Single edits to a minibinder against a PIN domain protein

The target is a nucleic acid-binding protein with a PIN domain, from Dehalogenimonas formicexedens. The sequence used here may be just one domain of the protein.

Target sequence: MVLDTDLLSSFAWVNRADILCAMFSKNMVVPEEVLVELQRIQHIFEKIQKCVSDGHMGTVEFITGSPEATEYFLLVDSGIYGSGEAACMAYLKHHPGTMGSNNLADVFNYCQQNTRRLITTCDILLEACRISFITRATANSIWEGMIRKRRRLPSSTFDGYLALKGIVL

Starting binder, an 86-residue minibinder: MSRADRRELMRLQRSQLRSFRRFLRRRRGRGRRRRSREELAAAVPEFLSSPEGEAKYQELMRVPSGPEASPEARRANVAEILVRGA

Structure prediction before any mutation:
Amino acid sequence: MVLDTDLLSSFAWVNRADILCAMFSKNMVVPEEVLVELQRIQHIFEKIQKCVSDGHMGTVEFITGSPEATEYFLLVDSGIYGSGEAACMAYLKHHPGTMGSNNLADVFNYCQQNTRRLITTCDILLEACRISFITRATANSIWEGMIRKRRRLPSSTFDGYLALKGIVL
Amino acid sequence: MSRADRRELMRLQRSQLRSFRRFLRRRRGRGRRRRSREELAAAVPEFLSSPEGEAKYQELMRVPSGPEASPEARRANVAEILVRGA
């Protein structure tokens, strides 16, 4: 799992990075460039950094001259992607895994071209409900909190999202 | 490698790529309106042998790259960036 800045921050803003750690412990990689972006808001960065220090998330720094570093440079130079998105995509071009991102318009084609799965905040909350890590009521509360923190979601409520997708829990 | 070194490396790579694009523009009348990957690859040695191309390359190579990056790997990486970025 490589989770971009927006997805990580969405969970951090509502103090629910524990969901990421419970579901994906030791299977998450955070590029250094994503950590740098998170540092714009210190208390958000600290919540993700705690997941790293607790051993739930690994970090990666691209070695100069590596294929990952080259890809990262070219993605940033294109002007299309933020540095966190570019870092996640550059990693996934050269390593197996799934991209976590909410910016589907920018990243969908790149993931398709490289045969990588793509998941969103919504997919994670849905799965957390399916495995009974959180209740449906808790998912609606988290969703409302994310909206209040100006996170963009495809519906006003989690219940509305389930109806939109035709999903029965 | 420090954050400052990473930032400086990105700056120098951008500067090198911009210089290569100028080099190609000065020679636009050599062929098609858009160069193939093979044509771009052939232009890289010409650029790096030029005074500006050599100066940019030496400037870039002064930034520490870490213990694992060989001079050969760095040179190949430069060529790939110029071809893909042009």
């Amino acid at each position: 799992m490589v989770l971009d800045t927006d997805l990580l921050s969405s969970f951090a803003w509502v103090n629910r990075a524990d969901i990421l750690c419970a579901m994906f412990s030791k299977n998450m990689v955070v590029p250094e460039e994503v950590l740098v972006e998170l540092q714009r808001i210190q208390h958000i960065f600290e919540k993700i950094q705690k997941c790293v220090s607790d051993g739930h998330m690994g970090t990666v720094e691209f070695i100069t001259g590596s294929p990952e570093a080259t890809e990262y440079f070219l993605l940033v130079d294109s002007g299309i992607y933020g540095s966190g998105e570019a870092a996640c995509m550059a990693y996934l071009k050269h390593h197996p895994g799934t991209m976590g991102s909410n910016n589907l318009a920018d990243v969908f084609n790149y993931c398709q071209q490289n045969t990588r799965r793509l998941i969103t905040t919504c997919d994670i909350l849905l799965e957390a409900c399916r495995i009974s890590f959180i209740t449906r009521a808790t998912a609606n509360s988290i969703w409302e909190g994310m909206i209040r923190k100006r996170r963009r979601l495809p519906s006003s409520t989690f219940d509305g999202y389930l109806a939109l997708k035709g999903i029965v829990l | 490698m420090s954050r400052a070194d990473r930032r400086e490396l990105m700056r120098l790579q951008r500067s090198q790529l911009r210089s290569f694009r100028r080099f190609l523009r000065r020679r636009r009348g050599r062929g098609r309106r858009r160069r193939s990957r093979e044509e771009l690859a052939a232009a890289v040695p010409e650029f790096l042998s030029s005074p500006e191309g050599e100066a940019k390359y030496q400037e870039l190579m002064r930034v520490p790259s870490g213990p694992e990056a060989s001079p050969e790997a760095r040179r190949a990486n430069v060529a790939e960036i110029l071809v893909r970025g042009a």

The site on the target centres on a loop, E61 to S66, and the helix after it, which presents T70, E71, Y72, F73, L74, V76 and D77. The target's helical residues E33, V36, Q39 and K93 lie around the edges. The starting binder meets this surface with helix 1, helix 4 and the loop leading into helix 4.

All structures and binding effects here are computed, not measured, and may be mistaken. Each mutant carries one edit to the binder and is compared with the parent sequence, meaning the best design up to that point.

1. R14N shortens a side chain on binder helix 1 and removes its charge. In the starting design, R14 only grazes the target's F73, V76 and D77. If R14N goes ahead, the parent sequence is predicted to be by far the better binder, so the edit is dropped. The mutant cannot be placed on the target with confidence, which leaves no new contacts to read. Arginine may contribute more than its light touch suggests, through its long reach or its positive charge near the acidic D77.

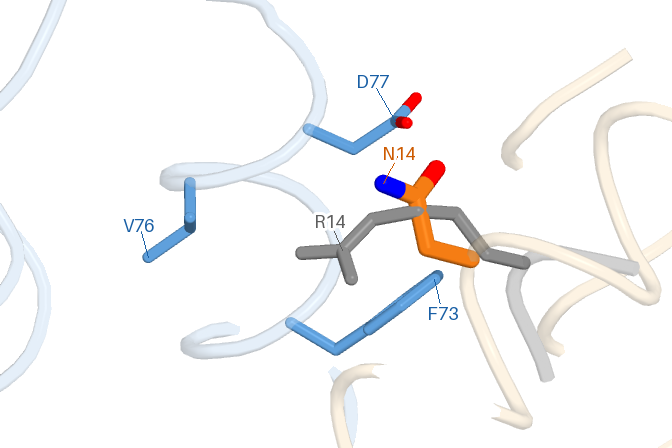
R14N beside the target's F73, V76 and D77, with the old side chain in gray, the new one in orange and target residues in blue. Each close-up shows one of several predicted models, with close polar atoms joined by dashes; some don't hold up in repeat predictions, and the text doesn't count them.

2. E68R reverses a charge in the binder's loop, where E68 rests against the target's I63. If E68R is applied, predicted binding stays about flat, and the parent sequence is retained. R68 only brushes the target's I63 and T64, but the surrounding contacts rearrange. The binder's P67 and A69 form backbone-to-backbone hydrogen bonds with the target's T64, and A69 packs against the target's G65, while the binder's L9 and S65 lose their packing on T64. The gains and losses plausibly cancel.

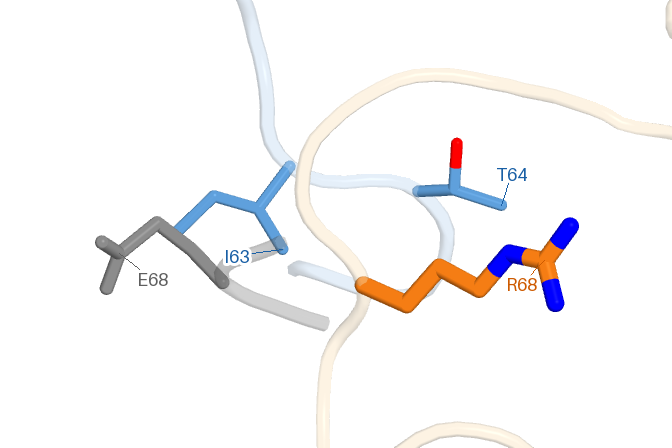
E68R near the target's I63 and T64, with the old binder laid onto the new pose.

3. I81Y puts an aromatic ring with a hydroxyl on binder helix 4, where I81 packs against the target's F73. Should the binder carry I81Y, its predicted affinity falls sharply, and I81 stays. No reliable pose emerges for the mutant. A likely reading is that isoleucine suits the space beside the F73 ring, whereas the longer, rigid tyrosine holds the helix away from the target.

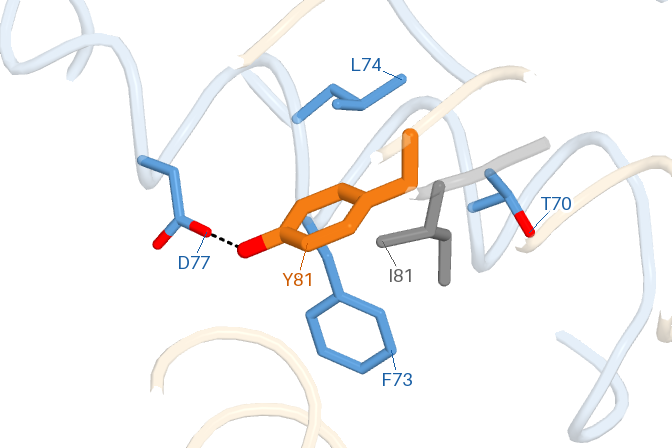
I81Y with the target's T70, F73, L74 and D77.

4. E80R swaps an acid for a base on binder helix 4, where E80 lies against the target's T70. Against the parent sequence, E80R likely loses on predicted binding and is not kept. Its position on the target is uncertain, so any explanation is tentative. The binder is already rich in arginine, and another one a turn from its own R84 could replace a helpful charge pairing along the helix with repulsion.

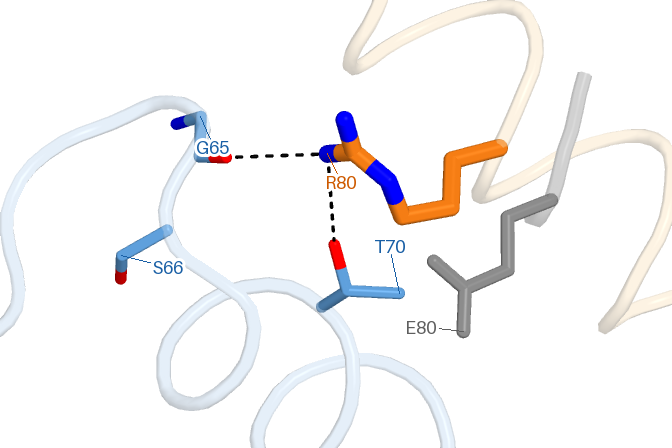
E80R with the target's G65, S66 and T70.

5. L17F enlarges a hydrophobic side chain on binder helix 1, where L17 packs on the target's F73. If L17F goes ahead, the parent sequence is expected to remain much the stronger binder, and the edit is set aside. The modelling finds no convincing arrangement of the complex. Two phenylalanine rings can pack well together, but only with enough room and a suitable angle, which this position may not offer.

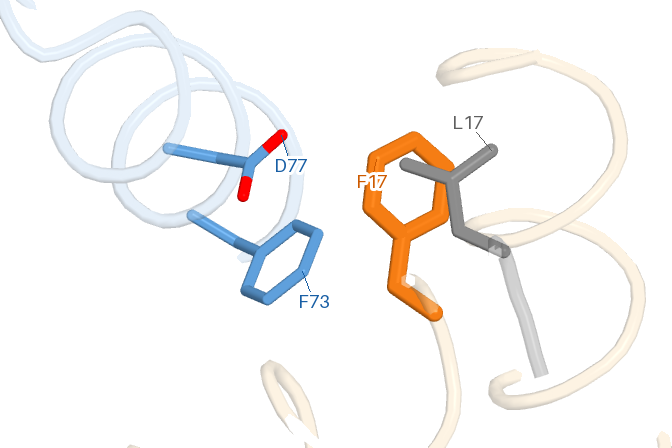
L17F next to the target's F73 and D77.

6. L17Y replaces the same leucine, still against the target's F73, with a ring whose hydroxyl could in principle hydrogen bond to the target's nearby D77. If L17Y is applied, computed binding goes down steeply, so L17 remains. The pose is again unreliable. With both aromatic replacements faring alike, the trouble probably lies in the size and flat shape of the ring, with or without a hydroxyl.

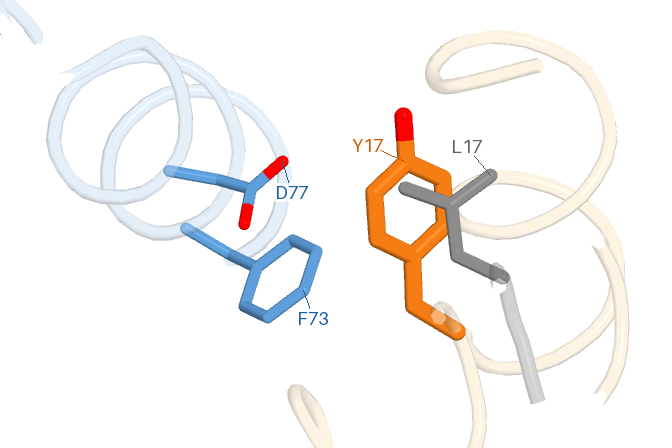
L17Y next to the target's F73 and D77.

7. Q13L exchanges a polar side chain on binder helix 1 for a nonpolar one of similar size. Q13 also packs against the target's F73. Should the binder carry Q13L, its predicted affinity holds roughly steady, and the parent sequence continues unchanged. L13 lies against F73 as the glutamine does. This suggests that the position needs a moderately sized surface to meet the ring, and that the amide is dispensable.

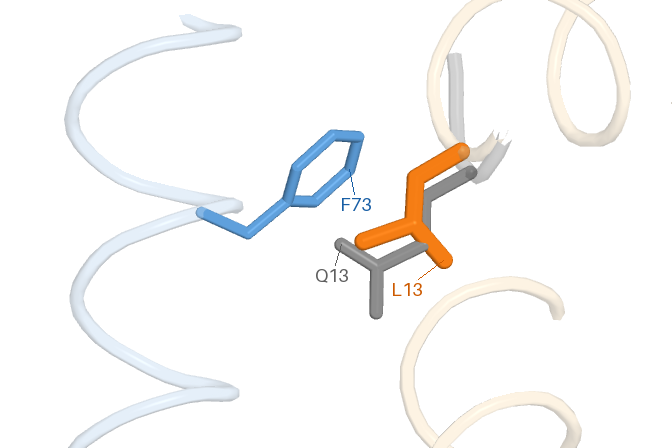
Q13L beside the target's F73.

8. S65A removes a hydroxyl from the binder's loop, where S65 sits against the target's T64. Against the parent sequence, S65A likely wins on predicted binding, and this mutant becomes the new parent sequence. A65 keeps the contact with T64. The binder's A69 and R74 now pack on that threonine too, and the binder's A73 packs on the target's G65. The smaller, nonpolar side chain seems to let the binder's loop and the start of helix 4 settle more closely around the target's loop.

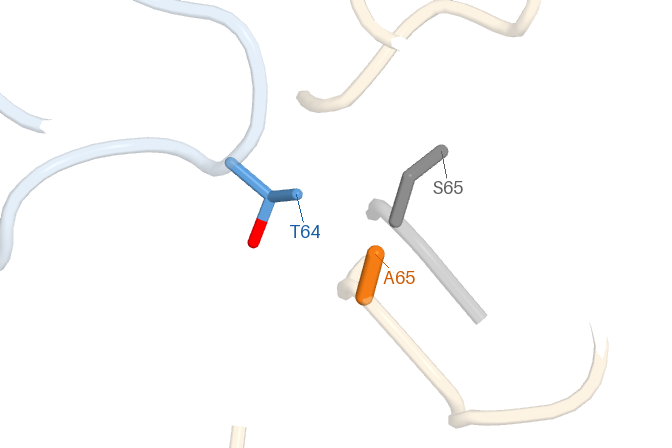
S65A beside the target's T64.

9. Q58E adds a negative charge to binder helix 3, where Q58 has no lasting contact with the target. If Q58E goes ahead, the parent sequence is predicted to be outperformed as a binder, so the edit is carried forward alongside S65A. E58 makes no steady contact with the target either, and the contacts do not explain the gain. One possibility is that an extra acid steadies the fold of this strongly basic binder.

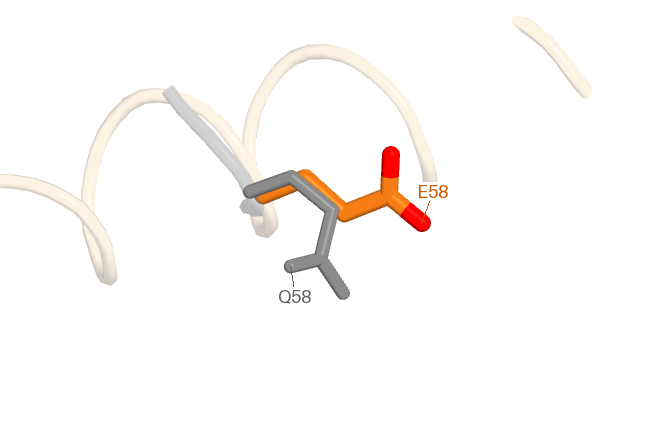
Q58E, with no target residue close enough to be drawn.

10. R6Y places a neutral aromatic residue near the start of binder helix 1, where R6 packs against the target's E61 and forms a salt bridge with it. If R6Y is applied, modelled binding goes down, and R6 is kept. Y6 hydrogen bonds to the target's E33 instead, and the binder's M1 gains packing on the target's T64. Meanwhile the binder's R3 loses its packing on the target's V36 and its hydrogen bond to the target's Q39, and the binder's M10 comes away from the target's V76. The salt bridge probably helps seat this end of the helix, and the new contacts appear not to make up for it.

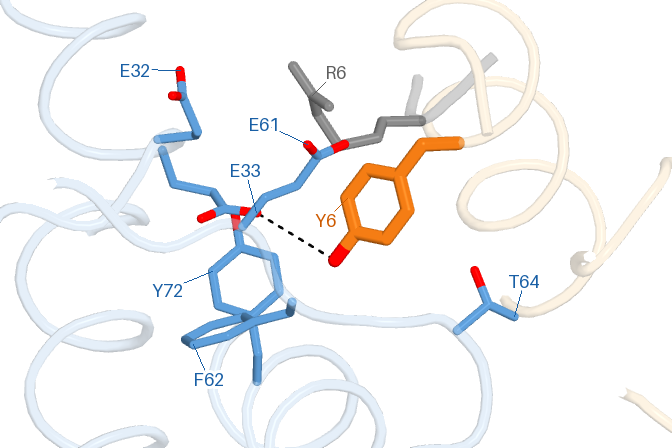
R6Y with the target's E32, E33, E61, F62, T64 and Y72.

11. G85Q adds a side chain at the end of binder helix 4, where G85 makes only glancing contact with the target's L74. Should the binder carry G85Q, its expected affinity drops a long way, and the glycine stays. The mutant yields no trustworthy pose. There may be no room for glutamine so close to the target's helix, or the end of the binder's helix may need backbone angles that glycine adopts most easily.

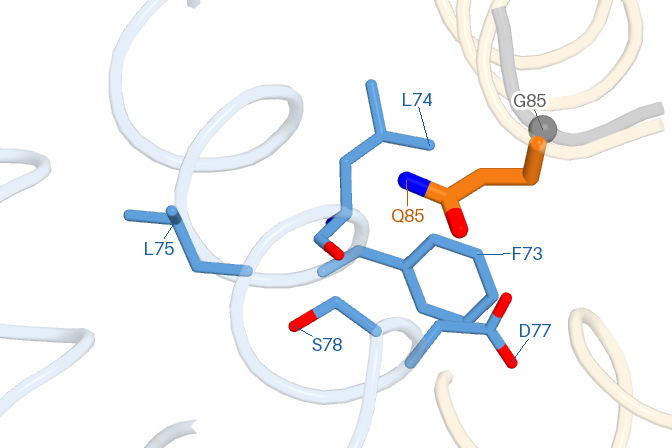
G85Q, laid onto the earlier design's pose, with the target's F73, L74, L75, D77 and S78.

12. R14I puts a branched hydrophobic residue at position 14 of binder helix 1. In the current parent sequence, R14 packs against the target's F73. Against the parent sequence, R14I likely loses by a wide predicted margin and is discarded. I14 still packs on F73, so that contact alone cannot account for the value of arginine. Asparagine and isoleucine are both shorter and uncharged, which points to reach or positive charge near the target's D77, although no salt bridge from R14 is seen.

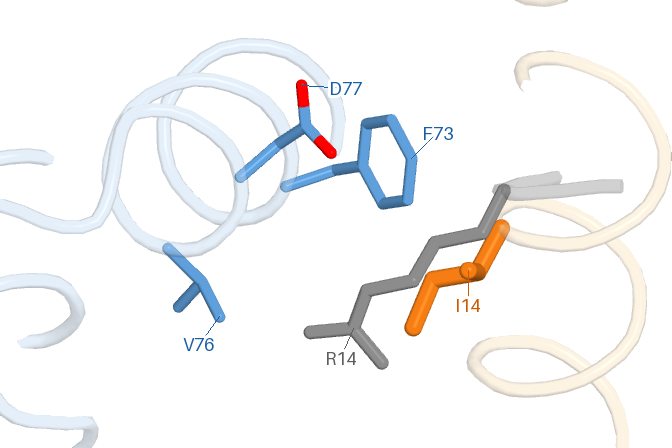
R14I beside the target's F73, V76 and D77.

13. Q13W brings the largest aromatic side chain to binder helix 1, in place of the glutamine lying against the target's F73. If Q13W goes ahead, the parent sequence is computed to be the better binder, and Q13 remains. W13 also packs on F73, so the contacts show no clear cause. Since leucine is tolerated here, loss of polarity is an unlikely reason, and the bulk of tryptophan is the more plausible one.

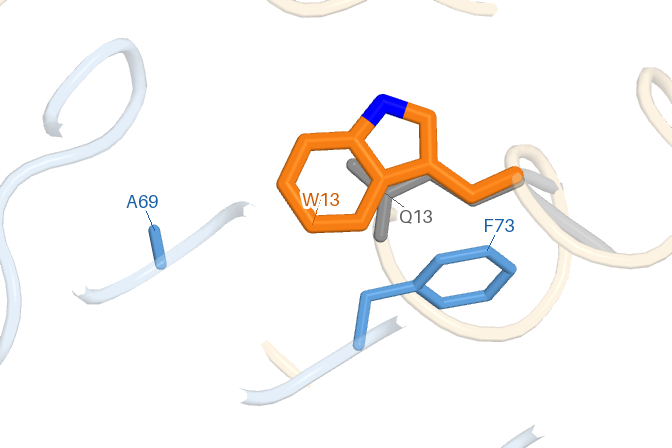
Q13W with the target's A69 and F73.

14. A73P introduces proline early in binder helix 4, where A73 packs against the target's G65. If A73P is applied, predicted binding falls heavily, and the edit is not carried forward. P73 scarcely reaches G65, and the binder's A69 loses its packing on the target's T64. Both affected contacts are ones that appear with S65A. Proline restricts the backbone and adds a ring, which probably disturbs the close fit against the target's loop.

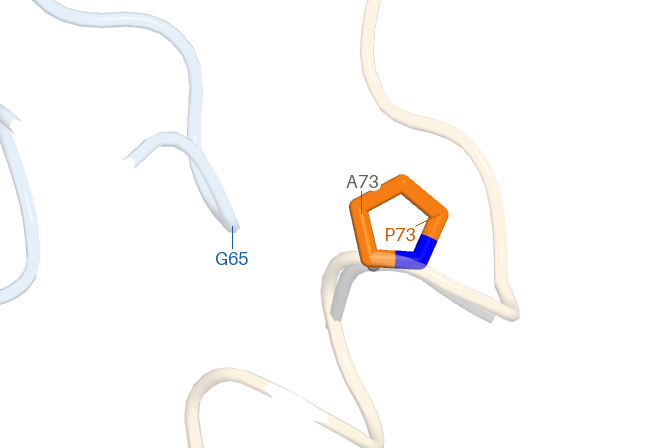
A73P beside the target's G65.

15. R74H puts a shorter, mostly neutral side chain on binder helix 4, where R74 packs against the target's T64. Should the binder carry R74H, its predicted affinity rises, and the edit joins S65A and Q58E in the parent sequence. H74 keeps the packing on T64, and the backbone of the binder's A65 gains a hydrogen bond to that threonine. The compact ring may let the neighbouring binder loop take up a better hydrogen-bonding position, and this uncharged part of the target has no evident need for arginine.

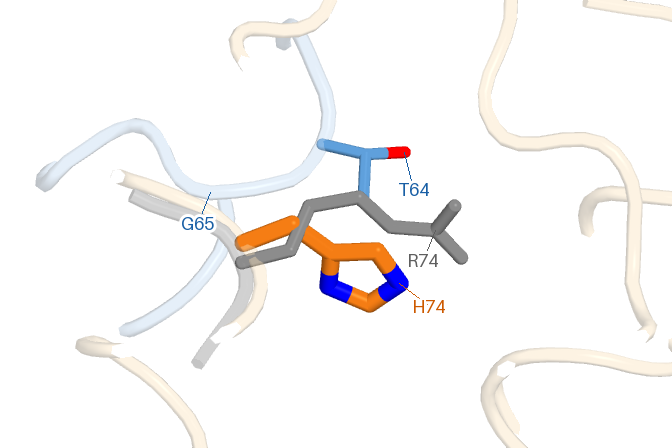
R74H with the target's T64 and G65.

16. Q16L makes a position on binder helix 1 hydrophobic. Q16 has no persistent contact with the target. Against the parent sequence, Q16L likely loses badly on predicted binding, and Q16 is retained. L16 has no steady target contact either, yet the interface shifts. The backbone hydrogen bond to the target's T64 passes from the binder's A65 to its P64, and the binder's H74 gains packing on the target's G65. The binder's E68 leaves the target's I63, and the binder's E80 comes close to the like-charged E71 of the target. Leucine may alter packing within the binder, displacing its loop and helix 4.

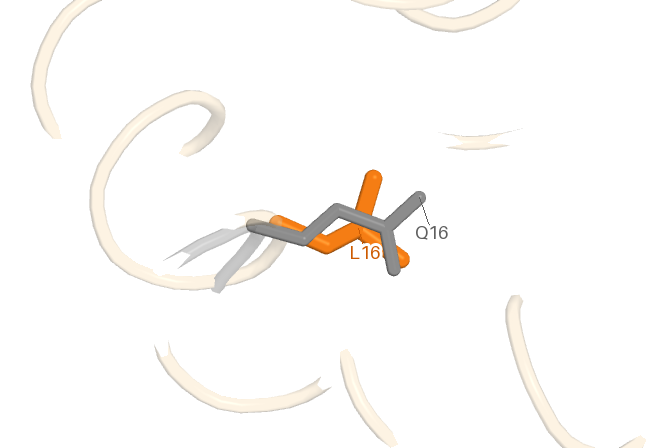
Q16L, with no target residue near enough to be shown.

The best design overall is mutant 15, which carries Q58E, S65A and R74H. It is predicted to bind far better than the starting design, and its interface is modelled with confidence.

Final binder sequence: MSRADRRELMRLQRSQLRSFRRFLRRRRGRGRRRRSREELAAAVPEFLSSPEGEAKYEELMRVPAGPEASPEAHRANVAEILVRGA

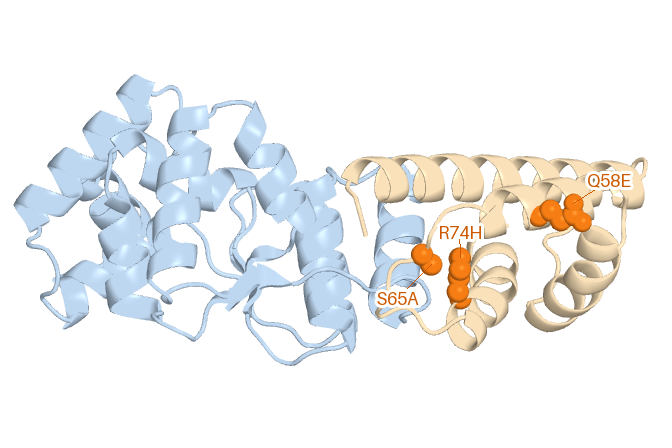
The whole final complex, with the target in pale blue, the binder in pale orange and the side chains that differ from the start as orange spheres.

For this target, the predictions favor surrounding its F73 with non-aromatic side chains, supplied by the binder's M10, Q13, R14, L17 and I81. M10 also reaches the target's Y72 and V76. Binder position 13 accepts glutamine or leucine, while position 14 does best with arginine among the residues tried. Aromatic replacements at 13, 17 and 81 all lower predicted binding.

At the target's loop, the predictions favor a close fit from compact side chains. The binder's A65 and H74 meet the target's T64, with a backbone hydrogen bond from A65, and the binder's A73 lies on the target's G65. The binder's L9 adds packing on T64, and its N77 hydrogen bonds to the target's G65 backbone and T70, though neither position is tested. Binder position 68 tolerates either charge.

Around the edges, the modelled interface pairs binder arginines with target acids: R6 with E61, R21 with D77 and R84 with E71. Only R6 is tested, and it is preferred to tyrosine. The predictions also argue against proline at binder position 73, arginine at 80 and glutamine in place of G85. Positions without steady target contact matter too, with glutamate favored at binder position 58 and leucine best avoided at 16.